Biochemist: This site on an anti-sigma factor antagonist mixes greasy helical side chains with lysines and polar amides. How does a nanobody cover the former without stranding the latter? Residues are numbered sequentially along each chain, with no antibody scheme.

The target is: MQIATYEKEGTLIINIIGEVDLYNAPKIKEVINDTIKKNFTKFIINMNEVTYIDSTGIGSLIFARQTILAAKGSLRLINIKDSVKKIFELTKLNNFFTIYNSESEAIASFSK

The starting nanobody is: EVQLVESGGGLVQAGGSLRLSCVASGITLSSELLAWYRQPPGNERDWVATIFLRNAVYADSVKGRFTVSRDNAKNTLYLQMNSLEPEDTATYYCWDYFKDIWGQGTLVTVSS

Structural biologist: We can follow that through mutations to the incumbent, the best nanobody so far. Every structure and binding effect here comes from scoring computed models, not from measurement.

Biochemist: What does Y97E, in CDR3, do in the first round?

Structural biologist: It scores about level, and the incumbent stays. Tyrosine lies against target N95 and F96 and hydrogen-bonds to the N95 backbone. Glutamate cannot be placed reliably, so the tie goes unexplained.

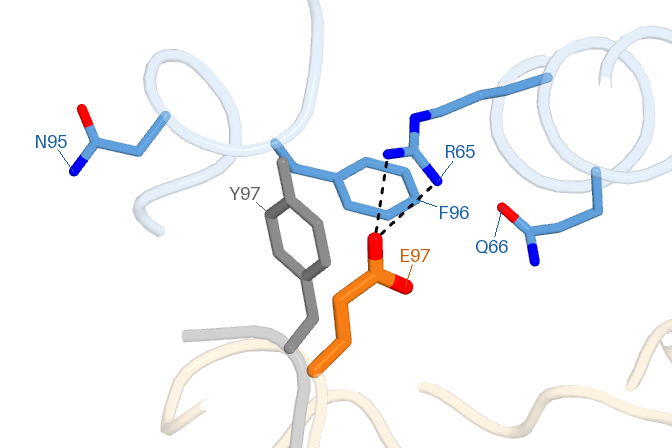
Y97E near target R65, Q66, N95 and F96, with the old side chain gray, the new one orange and target residues blue. Throughout, dashed lines are the polar contacts of just the one model drawn; a bond that most other predictions lack is treated as absent in the text.

Biochemist: And F52L, in CDR2?

Structural biologist: That is predicted to destabilize the complex. Phenylalanine touches target I58, I62, T91 and L93. Leucine's position is uncertain, but it may fit there less well than a flat ring.

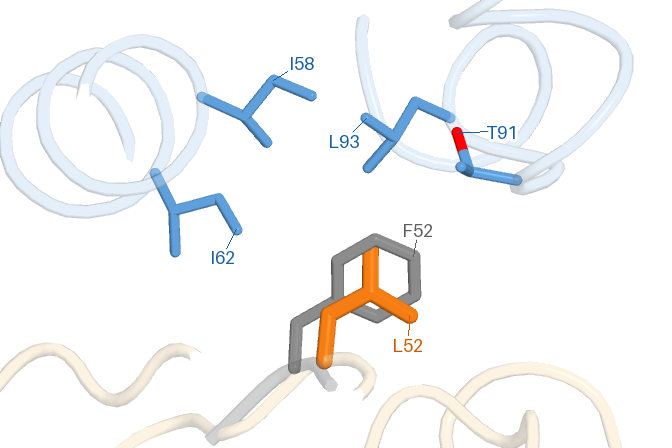
F52L with target I58, I62, T91 and L93.

Biochemist: What about L33F, in CDR1?

Structural biologist: It scores below the incumbent. Leucine rests on target F96, and phenylalanine finds no dependable placement. Both are hydrophobic, so shape may be the difficulty.

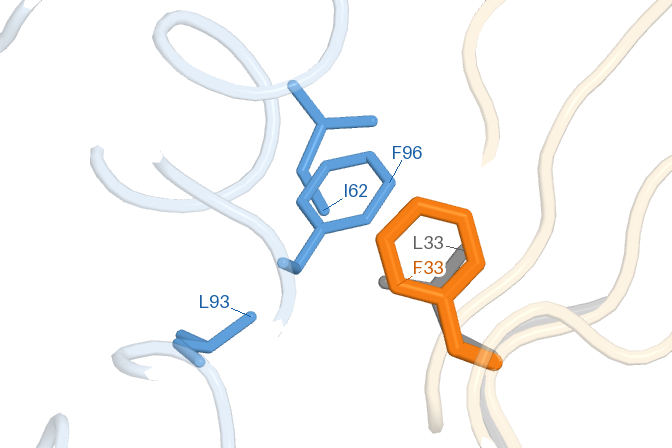
L33F laid onto the earlier design's pose, with target I62, L93 and F96.

Biochemist: How does Y97K fare?

Structural biologist: Destabilization is predicted. The model leaves open what replaces tyrosine's contacts with target N95 and F96. Since glutamate ties, losing the ring is an incomplete explanation; positive charge near target R65 may be unwelcome.

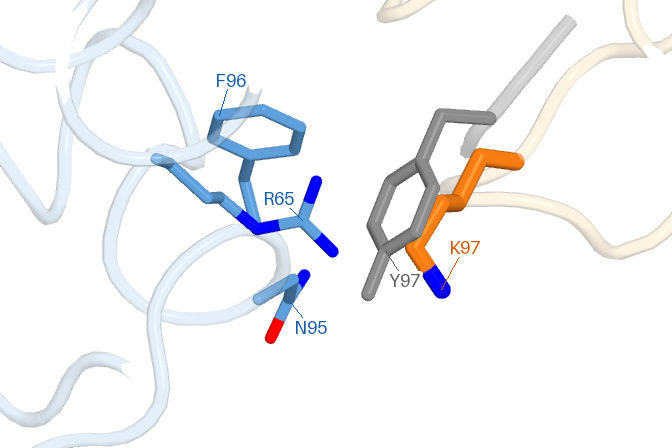
Y97K with target R65, N95 and F96.

Biochemist: What comes of S31T+N55I, spanning CDR1 and CDR2?

Structural biologist: The pair is predicted to stabilize the complex and becomes the incumbent. Neither residue at 31 holds a steady contact. At binder position 55, a hydrogen bond to the target S55 backbone gives way to packing against target S55 and I58.

The neighbours shift too: binder W47 reaches target F63, V57 trades F63 for I62, D60 hydrogen-bonds to N33, and F52 leaves I58 and I62. Burying isoleucine could help, but neither mutation is isolated.

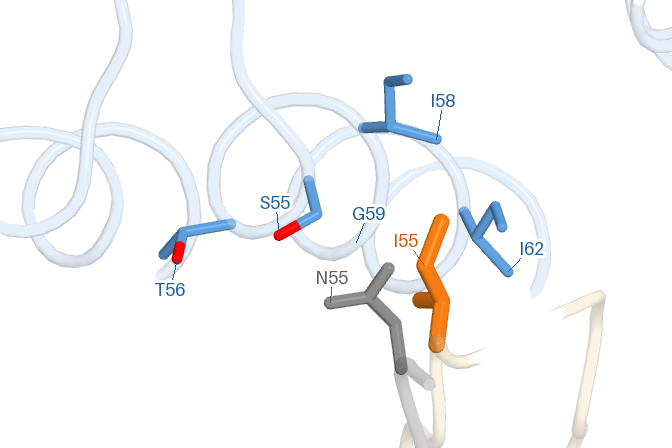
N55I with target S55, T56, I58, G59 and I62.

Biochemist: And L33F on this background?

Structural biologist: It again scores below the incumbent. The ring keeps leucine's contact with target F96 and adds I62, while binder V57 regains target F63. Those gains don't explain the decline, though the extra bulk may strain the fit.

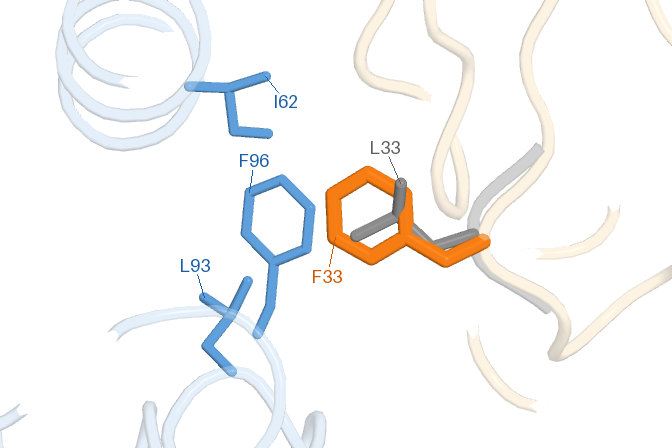
L33F with target I62, L93 and F96.

Biochemist: What does K99E do in CDR3?

Structural biologist: It scores above the incumbent and is carried forward. Neither side chain touches the target steadily, while binder Y97 switches its hydrogen bond from target R65 to the N95 backbone. The starting model has K99 near target K92, so relief of charge repulsion is plausible, though no salt bridge appears at 99.

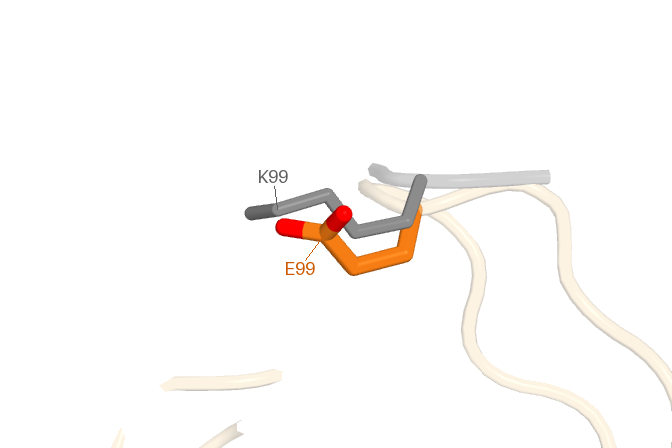
K99E, with no target residue close enough to draw.

Biochemist: Back in CDR1, what about L33Y?

Structural biologist: It scores far below the incumbent. Leucine's seat on target F96 has no trustworthy counterpart in this model. Tyrosine may share phenylalanine's shape problem while adding a hydroxyl that is costly to bury.

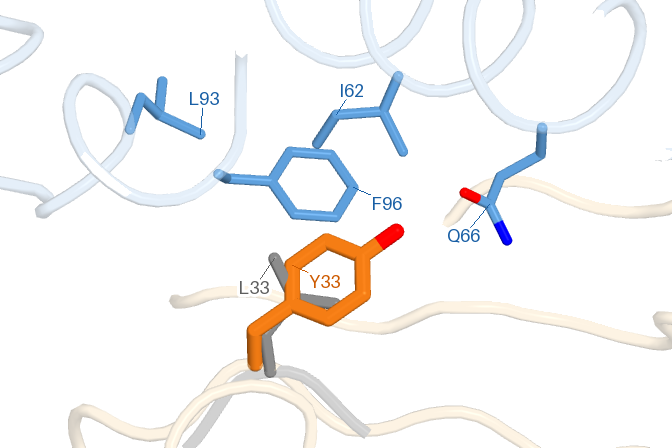
L33Y with target I62, Q66, L93 and F96.

Biochemist: How about F98E, in CDR3?

Structural biologist: A large destabilization is predicted. Phenylalanine lies against target K92, whereas glutamate makes no lasting contact, although binder F52 regains target I62. Lysine has a hydrocarbon stem as well as a charge, and covering that stem may matter more here.

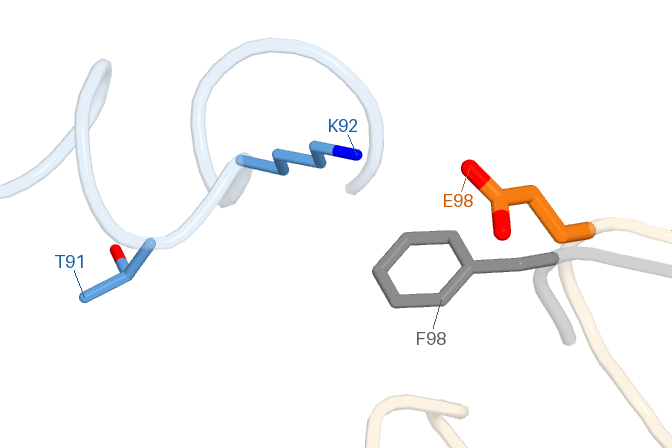
F98E with target T91 and K92.

Biochemist: What happens with V57M+F98Q, across CDR2 and CDR3?

Structural biologist: Together they score far below the incumbent. Valine nestles against target G59, I62 and F63, and phenylalanine against K92; neither replacement is placed with confidence. Methionine could be too long, or glutamine too polar, but this round cannot separate them.

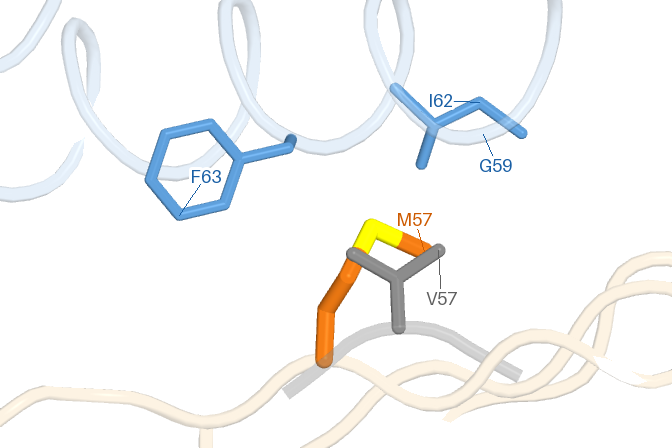
V57M with target G59, I62 and F63.

Biochemist: And F52G?

Structural biologist: It is predicted to destabilize the complex greatly. The ring now contacts target T91 and L93, and the glycine model is unresolved there. Removing the side chain presumably leaves a gap and loosens CDR2.

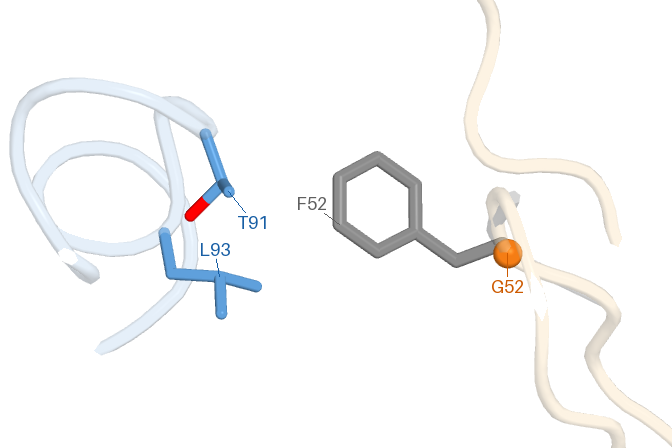
F52G laid onto the earlier design's pose, with target T91 and L93.

Biochemist: Where does L33T land?

Structural biologist: Far below the incumbent. Threonine's placement is unclear, but being shorter and more polar, it probably covers target F96 poorly. With both aromatics also losing, leucine's particular size and shape seem to suit this spot.

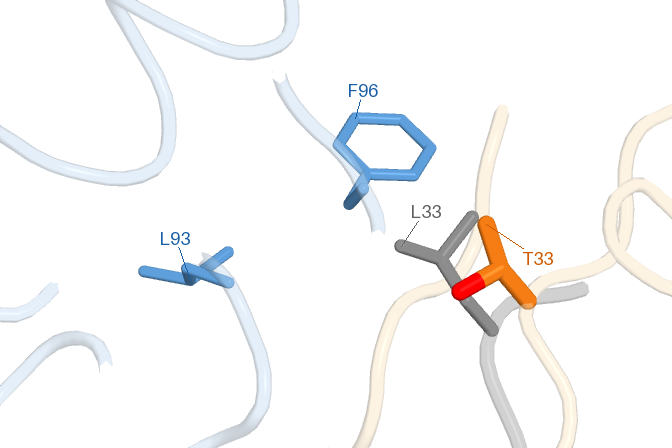
L33T with target L93 and F96.

Biochemist: What is the effect of V57P?

Structural biologist: The prediction is strong destabilization. Proline retains target I62 but loses valine's contacts with G59 and F63. It also removes a backbone NH and restricts the chain, which may distort this end of CDR2.

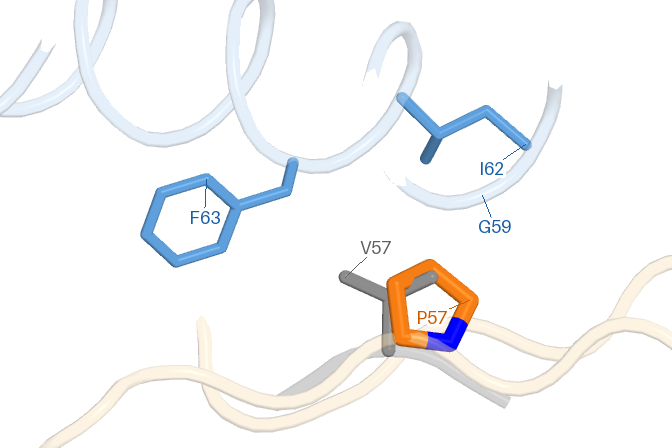
V57P with target G59, I62 and F63.

Biochemist: How does Y97R+F98L compare?

Structural biologist: That pair scores below the incumbent. Arginine still touches target F96 but lacks tyrosine's hydrogen bond to the N95 backbone, and leucine fails to keep hold of K92. Either change could be responsible.

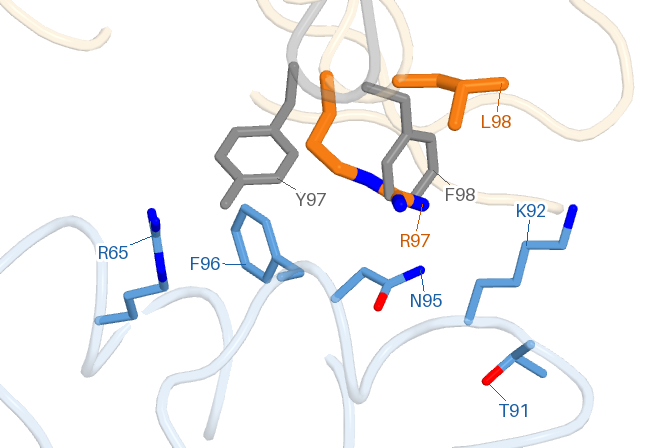
Y97R+F98L with target R65, T91, K92, N95 and F96.

Biochemist: And L33F+F52Q?

Structural biologist: The complex is predicted to be much less stable. The incumbent's residues meet target F96, T91 and L93, but neither substitute settles into a credible position. L33F is unfavorable alone on earlier backgrounds, so glutamine's share is unknown.

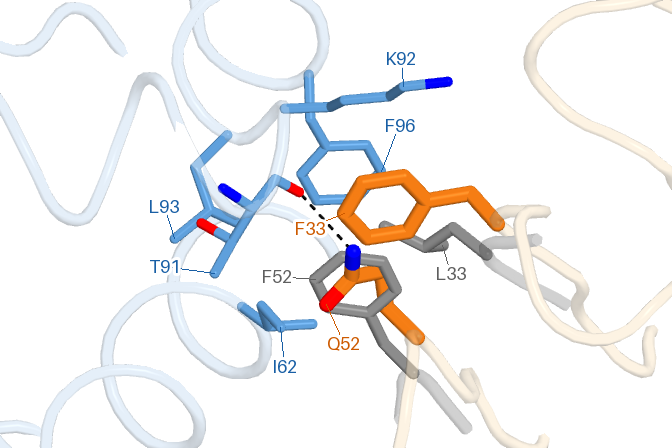
L33F+F52Q with target I62, T91, K92, L93 and F96.

Biochemist: What does F52H do?

Structural biologist: It is predicted to stabilize the complex and becomes the incumbent. Histidine preserves the packing against target L93 and replaces packing on T91 with a hydrogen bond to its backbone. Binder L53 now leans on T91, while Y97 loses its bond to the target N95 backbone. A flat ring with a polar edge seems to suit this mixed patch, consistent with leucine and glycine losing.

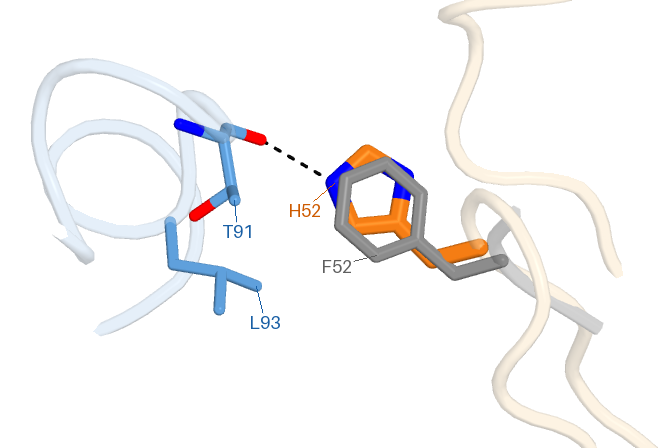
F52H with target T91 and L93.

Biochemist: Which design is best overall?

Structural biologist: The one carrying S31T+F52H+N55I+K99E. It scores far above the start, with moderate confidence in its predicted interface.

Its sequence is: EVQLVESGGGLVQAGGSLRLSCVASGITLSTELLAWYRQPPGNERDWVATIHLRIAVYADSVKGRFTVSRDNAKNTLYLQMNSLEPEDTATYYCWDYFEDIWGQGTLVTVSS

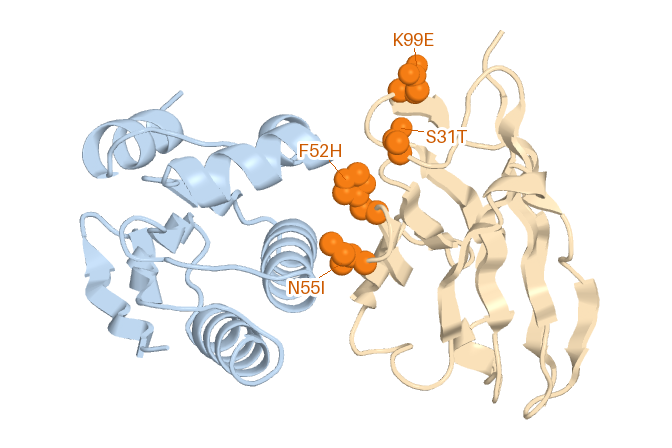
The final complex, with the target pale blue, the binder pale orange and side chains that differ from the start as orange spheres.

Biochemist: So what does this target want from a binder?

Structural biologist: The predictions favor closely fitted hydrophobic side chains: leucine at 33 against target F96, and valine at 57 against G59, I62 and F63. Isoleucine at 55 covers target S55 and I58, though its benefit is seen only alongside S31T. Position 52 favors a ring that packs against target L93 and hydrogen-bonds to the T91 backbone, and 98 favors phenylalanine along K92. Binder Y97 touches target F96, although glutamate ties with it on the starting background.

The framework contributes contacts that no round tests: binder Y37 hydrogen-bonds to target Q66, W47 lies against F63 and Q66, T50 meets I62, and E44 forms a salt bridge with K72.

The predictions argue against aromatics or threonine at 33, leucine or glycine at 52, proline at 57 and lysine at 97. They prefer glutamate to lysine at 99, yet strongly disfavor it at 98, where it would replace the ring covering target K92.